The target is a nitroreductase from Porphyromonas.

Target sequence: MNLQDFMNLVTSRQSDRKFDSERAIDRSVLLKIIEAARLAPSATNSQPWSFILVTDAETRQKVASRCGTTLVPINHFARQAPAQIVVVEERSNWTSRIGNKLQGERFSDYDLGITTAHIVLAAEAAGLGSCILGLFREKKLRQELGIPDSKRIALVILLGYSKDPKRLKKRKPIDSILHIDKW

Starting minibinder sequence: SRERAMLRELAEFVGLEDEREALAWARYQAEFMPQSLSPEELAAFQELAGYQLDGEDVEEDDEKGARYPLSFD

Predicted complex (target, then binder):
């Protein structure tokens, strides 16, 4: 894969909000996506992540219900995705007690963002759409999945073959965000 | 009212204090983030954007609207 192929991949990846609910994803593809996540860099190689791959129909519906609302149809498209990856971090009580919480939290959030980027780019490379969900009923979702109260759910990632047409991305001009050698 | 029930649901889901904050948050989503919403979400937030809580015109909340994203784009 050359740089242009990678640029095409980055260009095409979007947040998909419509999925083919009738088209299952091959388990081997999902496991390769998790492998891509596992290979992400992390501060001190700490690898502060765990992943729950959800494909079971009943469990998927429970997860989707915790990611949305009833009267307002928030994230109702989540029910269409045949696979979900729940990204989990264990927050150490040690960091809060020693007073270096803010620095530790920043590195863990960087690490979780990097592994999430590996997931959604690998999904795009496999011909899958994806959507990263940042709001959900975390406590109830932890209970549904058996996740201990000591751990945090960082993100929920939907995976499926997309029925959402590709959109042109809105991004700031490069000159407004790039500075060479100094501010 | 249906709008009040929607606002209570949003406040609980997003983690906002009350219906007034939920309305301000929803107006921000409809005005500044329509491309980040599904068609069903956009329609619902546009419905809420036209609602006046207790006869008041509630302005959008840029800080909370940007701070509590539904998803990443």

All structures and effects described here are predictions from models, and none has been checked by experiment.

The first mutant, M6Q+F13L, was predicted to impair binding severely. The binder's Phe13, in helix 1, had lain among the target's Cys67, Gly68, Thr69, Ile74, Leu135, Phe136 and Arg137. Leucine kept most of these neighbors but did not reach Arg137. Gln6 preserved methionine's contacts with the target's Leu71 and Val72 and added a hydrogen bond to the Leu71 backbone. Elsewhere, the binder's Glu12 gained a salt bridge to the target's Lys140, but backbone hydrogen bonds at the target's Val72 and Gly134 disappeared. Leucine may have filled the aromatic ring's space poorly, although the two edits were not separated. The starting sequence remained the working design.

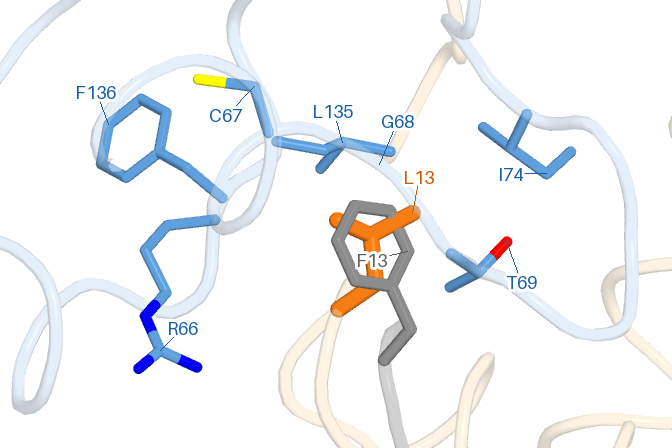
F13L beside the target's Cys67, Thr69, Ile74, Leu135 and Phe136, with the old side chain in gray, the new one in orange and target residues in blue. These views use one predicted model apiece and draw its polar contacts as dashes; only those that persist from model to model count as bonds in the text.

F13Y+E41D was expected to be a weaker binder. Tyr13 formed hydrogen bonds to the backbone of the target's Cys67 and Leu135 but lost touch with Ile74, Phe136 and Arg137. In binder helix 3, Asp41 did what glutamate had done, touching the target's Ile74 and bonding to the backbone of Asn75. Satisfying the tyrosine hydroxyl may have drawn the ring away from its nonpolar partners, and several contacts elsewhere along the target's Val72 to Ile74 stretch were rearranged. Neither edit was kept.

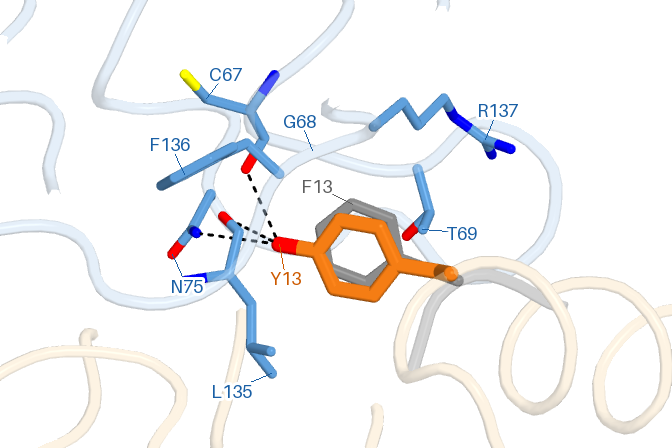
F13Y with the target's Cys67, Gly68, Thr69, Leu135, Phe136 and Arg137.

With F13L+Y68W, computed binding went down sharply. The binder's Tyr68, in its C-terminal loop, had only grazed the target's Leu135. The mutant could not be placed reliably on the target, so its new contacts were unknown. A second large decline involving Leu13 strengthened the suspicion that this site needed phenylalanine, though the bulky tryptophan could also have contributed. The working design was unchanged.

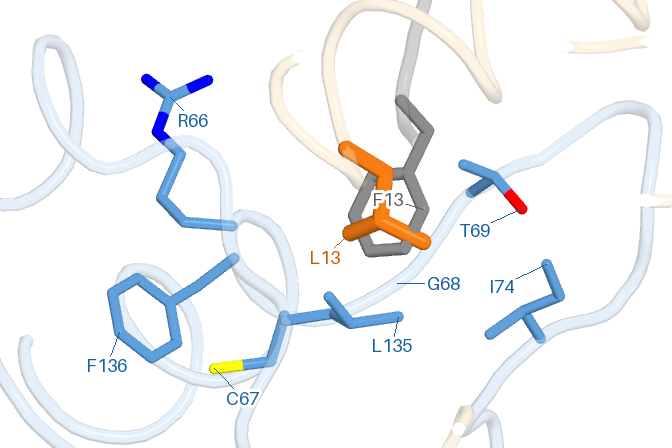
F13L among the target's Cys67, Gly68, Thr69, Ile74, Leu135 and Phe136.

The calculation disfavored M6Y+V14A+F72M. In binder helix 1, Tyr6 still lay against the target's Leu71 and Val72, and Ala14, like valine, made only glancing contact with Leu135. The clearer change was in the binder's tail, where Phe72 had rested on the target's strand residues Ile132 and Leu155. Met72 kept the Ile132 contact and the hydrogen bonds from its backbone to Ser15 and Ile132, but lost Leu155. A slender, flexible side chain probably covered this hydrophobic patch less well than a ring. The mutant was set aside.

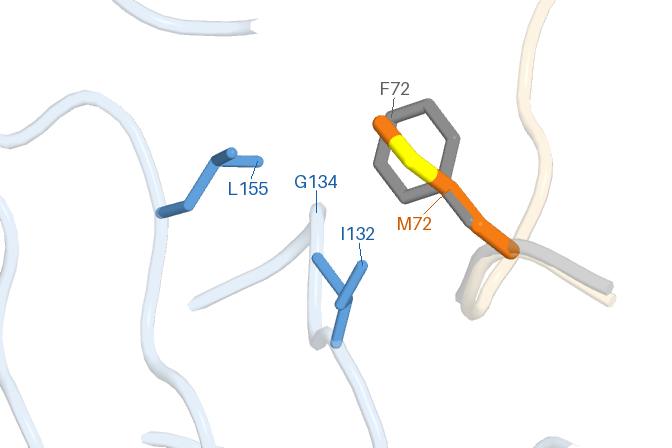
F72M next to the target's Ile132, Gly134 and Leu155.

E12D+S71T was predicted to improve binding. Asp12, in binder helix 1, maintained the salt bridge to the target's Arg137 with a shorter side chain. In the tail, Thr71 retained serine's hydrogen bond to the target's Arg17 while exchanging a contact with Leu133 for one with Cys131. Nearby, the binder's Tyr68 settled against the target's Leu135 and its Phe72 against Gly134, although its Met6 lost the target's Leu71. Threonine keeps a hydroxyl while adding a branch that suits extended backbones, so it may have steadied the tail. Both edits entered the working design, their separate contributions unknown.

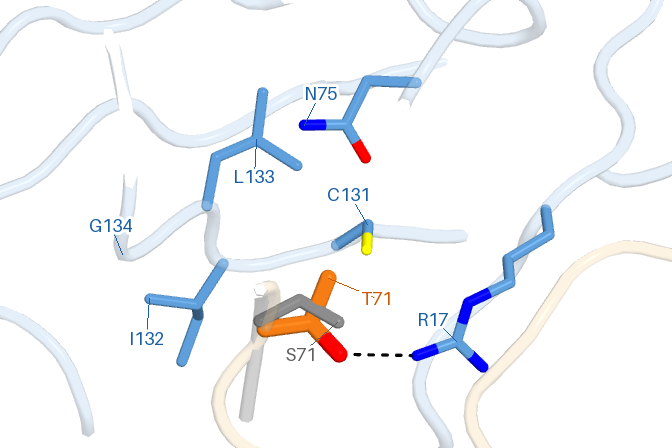
S71T with the target's Arg17, Cys131, Ile132, Leu133 and Gly134.

E41M+F72A was expected to be a much weaker binder. Ala72 kept only its backbone hydrogen bond to the target's Ser15, giving up the contacts with Ile132, Gly134 and Leu155 and the backbone pairing with Ile132. The neighboring binder residue Leu70 also lost its hold on Gly134 and Leu135, suggesting that the ring had helped seat the whole tail. Met41 touched the target's Pro73 and Ile74 but could not reproduce glutamate's hydrogen bond to Asn75. Either loss could have mattered, and both edits were dropped.

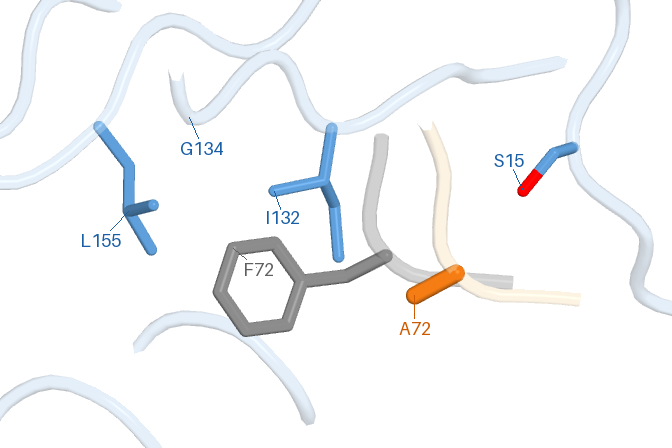
F72A with the target's Ser15, Ile132, Gly134 and Leu155.

For A66S+L70T, computed binding went down. Binder position 66, in helix 4, had no lasting contact with the target in either form. The binder's Thr70, like leucine, touched the target's Ile74 and Leu135 and paired with the Gly134 backbone. Elsewhere, the binder's Met6 regained the target's Leu71 while its Val14 lost Leu135. These small shifts did not clearly explain the result, though threonine offers less nonpolar surface than leucine. The working design stayed as it was.

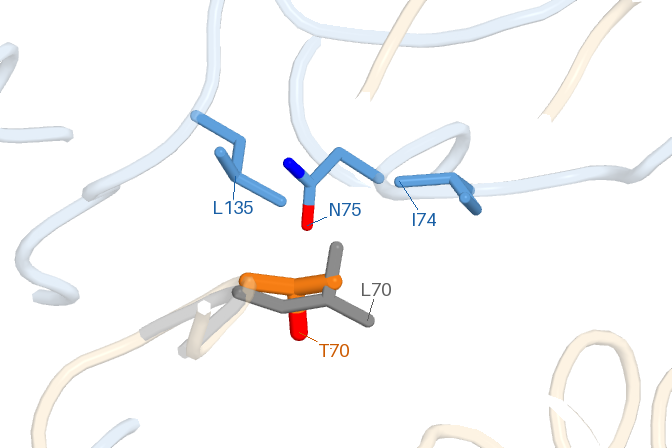
L70T beside the target's Ile74, Asn75 and Leu135.

M6F+L10K+S38T was strongly disfavored by the calculation. No dependable bound arrangement emerged, so only the old contacts offered clues. The binder's Met6 had touched the target's Val72, its Leu10 had covered Val72 and Ile74, and its loop residue Ser38 had met Phe77. Placing a charged lysine against two hydrophobic side chains was a plausible cause, but the other edits could not be excluded. None was carried forward.

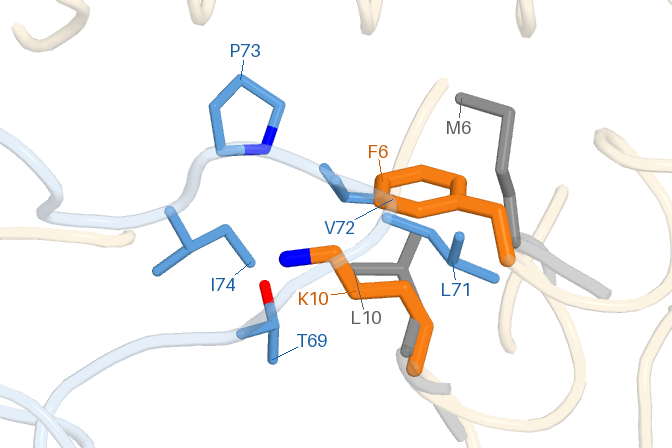
L10K and M6F, laid onto the earlier design's pose, near the target's Leu71, Val72, Pro73 and Ile74.

L10I+A24G was expected to be a stronger binder. Ile10 remained against the target's Val72 but no longer reached Ile74. Position 24, in binder helix 2, made no persistent target contact as alanine or glycine. The contacts therefore did not account for the gain. Isoleucine preserved the site's hydrophobic character, and either edit might have subtly adjusted how the binder's helices fitted together. This mutant became the working design.

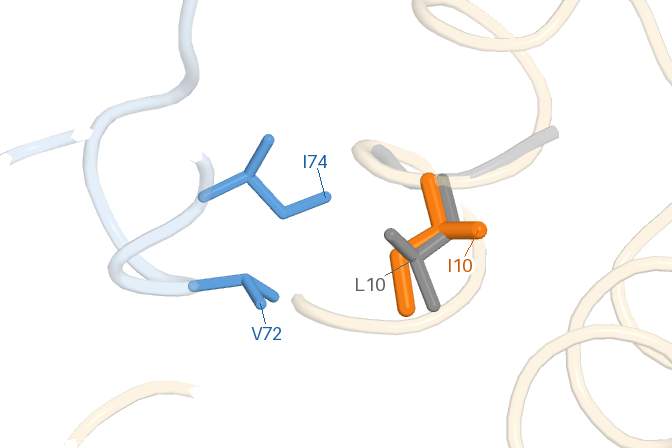
L10I alongside the target's Val72 and Ile74.

L70F+F72Y was predicted to impair binding. The binder's Phe70 kept leucine's interactions with the target's Gly134 and Leu135 and also reached Ile74, while Tyr72 reproduced all the contacts of phenylalanine. However, the binder's Tyr68 slipped off the target's Leu135, and the backbone hydrogen bond between its Asp73 and the target's Arg171 was lost. Extra bulk may have nudged the tail, and the new hydroxyl found no hydrogen-bonding partner on the target. The edits were not retained.

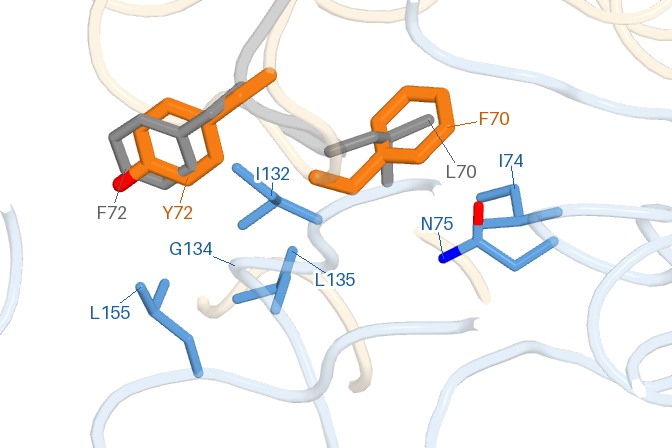
F72Y and L70F with the target's Ile74, Ile132, Gly134, Leu135 and Leu155.

Computed binding fell with E40D+F45W+L70Q. In binder helix 3, Asp40 still touched the target's Pro73, and Trp45 added Val72 to the existing Ile74 contact. Gln70 kept the backbone pairing with the target's Gly134, met Ile74 and hydrogen-bonded to Asn75, but left Leu135. The binder's Tyr68 also left Leu135, while its Trp25 moved against that residue and Ile74. The new interactions apparently did not repay the cost of rearranging this hydrophobic region, though no single edit could be blamed. The working design was kept.

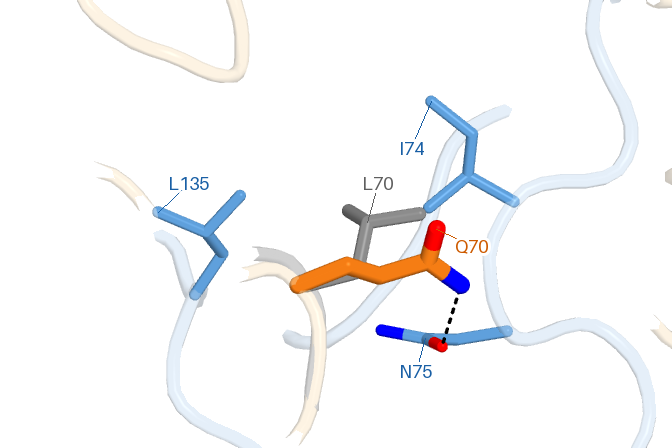
L70Q near the target's Ile74, Asn75 and Leu135.

The calculation favored M6Q+A26V+G65F. Gln6 lay along the target's Leu71 and Val72 as methionine had, and its amide added a hydrogen bond to the Leu71 backbone. Glutamine plausibly suited a loop that offered both nonpolar side chains and an accessible backbone. Val26 and Phe65, in binder helices 2 and 4, had no regular contact with the target but might have firmed up the fold. The binder's Trp25 gained the target's Ile74 and its Gln35 bonded to Arg17, while a few other contacts lapsed. All three edits joined the working design. The presence of M6Q here also pointed to F13L as the likelier liability in the first mutant.

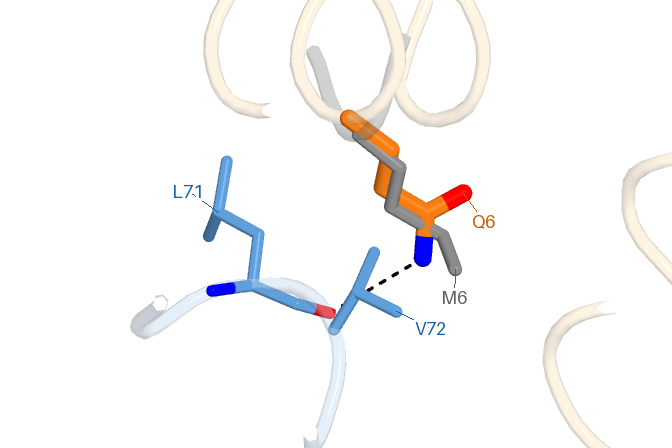
M6Q beside the target's Leu71 and Val72.

D18N+M33A+P39D left computed binding about the same. Binder loop positions 18 and 33 made no sustained contact with the target before or after. Asp39, in helix 3, formed a new salt bridge to the target's Lys18. Such a pair may bring little when both charges are already well solvated by water. The edits were not adopted.

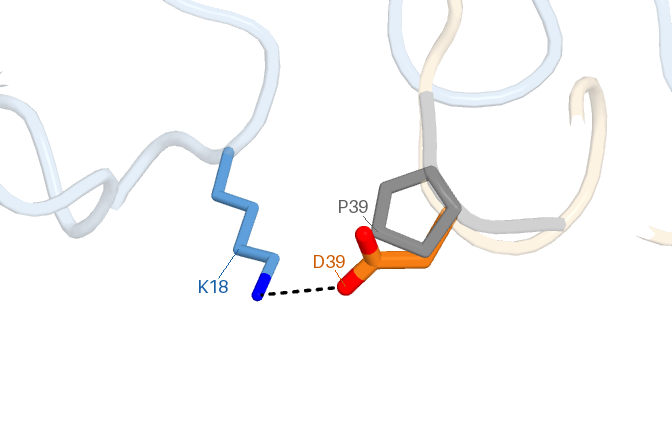
P39D and the target's Lys18.

F32Y+Q46R+R67Q was likewise predicted to have little effect on binding. These positions, in binder helices 2, 3 and 4 respectively, did not consistently touch the target with either their old or their new side chains, which fitted the neutral result. The working design again stood.

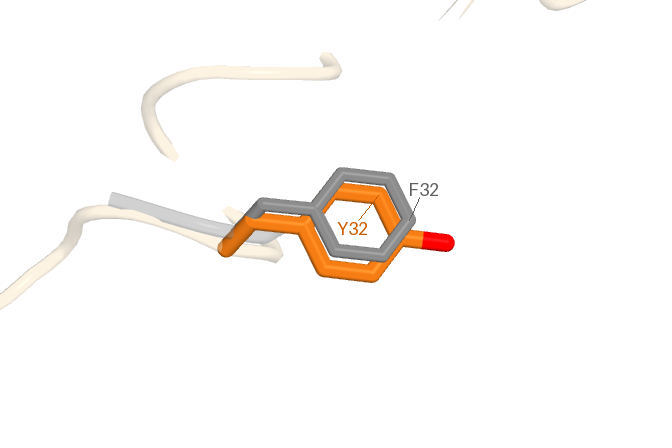
F32Y, with no target residue close enough to be drawn.

E9I+E40M+A44W was predicted to impair binding greatly. The binder's Glu9 had lain along the target's Thr69, Thr70 and Leu71, hydrogen-bonding to the backbone of the latter two. Ile9 touched Leu71 and Val72, but its side chain could form no such bonds. Met40 moved from the target's Pro73 to His76, and the much larger Trp44 met Val72 as well as Pro73. Meanwhile, the binder's Gln6 lost the target's Leu71 and its Ile10 lost Val72. Removing a polar anchor while crowding the same target loop probably dislodged helix 1, and the mutant was discarded.

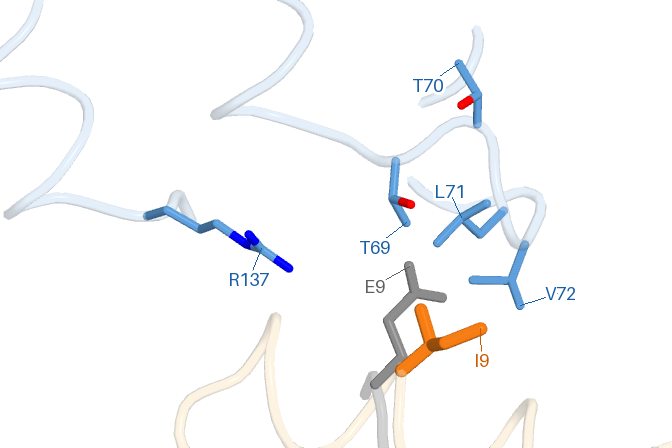
E9I with the target's Thr69, Thr70, Leu71 and Val72.

The best design overall carried M6Q+L10I+E12D+A24G+A26V+G65F+S71T. It was expected to be a much stronger binder than the starting sequence, and its interface was modelled with confidence.

Final sequence: SRERAQLREIADFVGLEDEREALGWVRYQAEFMPQSLSPEELAAFQELAGYQLDGEDVEEDDEKFARYPLTFD

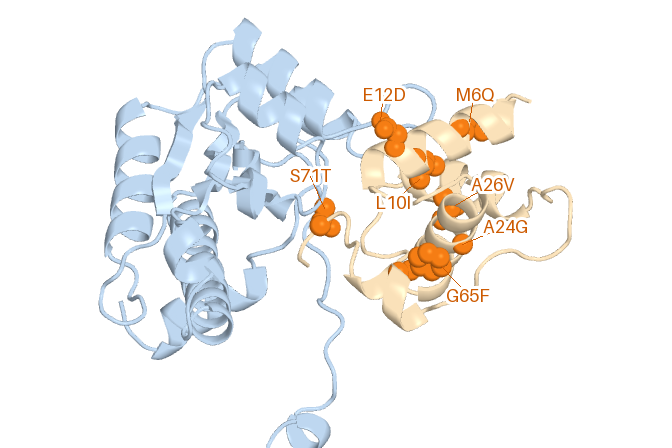
The whole final complex, with the target in pale blue, the binder in pale orange and the side chains that differ from the start as orange spheres.

For this target, the predictions favored two phenylalanine anchors on the binder: Phe13 between the target's Cys67 to Ile74 and Leu135 to Arg137 segments, and Phe72 against Ile132 and Leu155. Around the target's Thr69 to Asn75 loop, they favored a mixture of nonpolar cover and backbone recognition, with the binder's Ile10, Ala44 and Phe45 supplying the first and its Gln6, Glu9 and Glu41 the second. In the binder's tail, leucine was preferred at position 70, where the backbone paired with the target's Gly134. The binder's Thr71 and Asp73 provided a hydroxyl and a carboxylate for the target's Arg17, and its Asp12 provided a carboxylate for Arg137.

The calculations argued against shrinking or hydroxylating either phenylalanine, placing a charge at binder position 10, replacing the polar groups at 9 and 41 with nonpolar ones, or adding bulk at 44. Because edits always came in combination, these cautions remained inferences. An extra hydrogen bond or salt bridge was not enough to raise computed binding, and the favored mutants all refined the interface while leaving its anchors in place.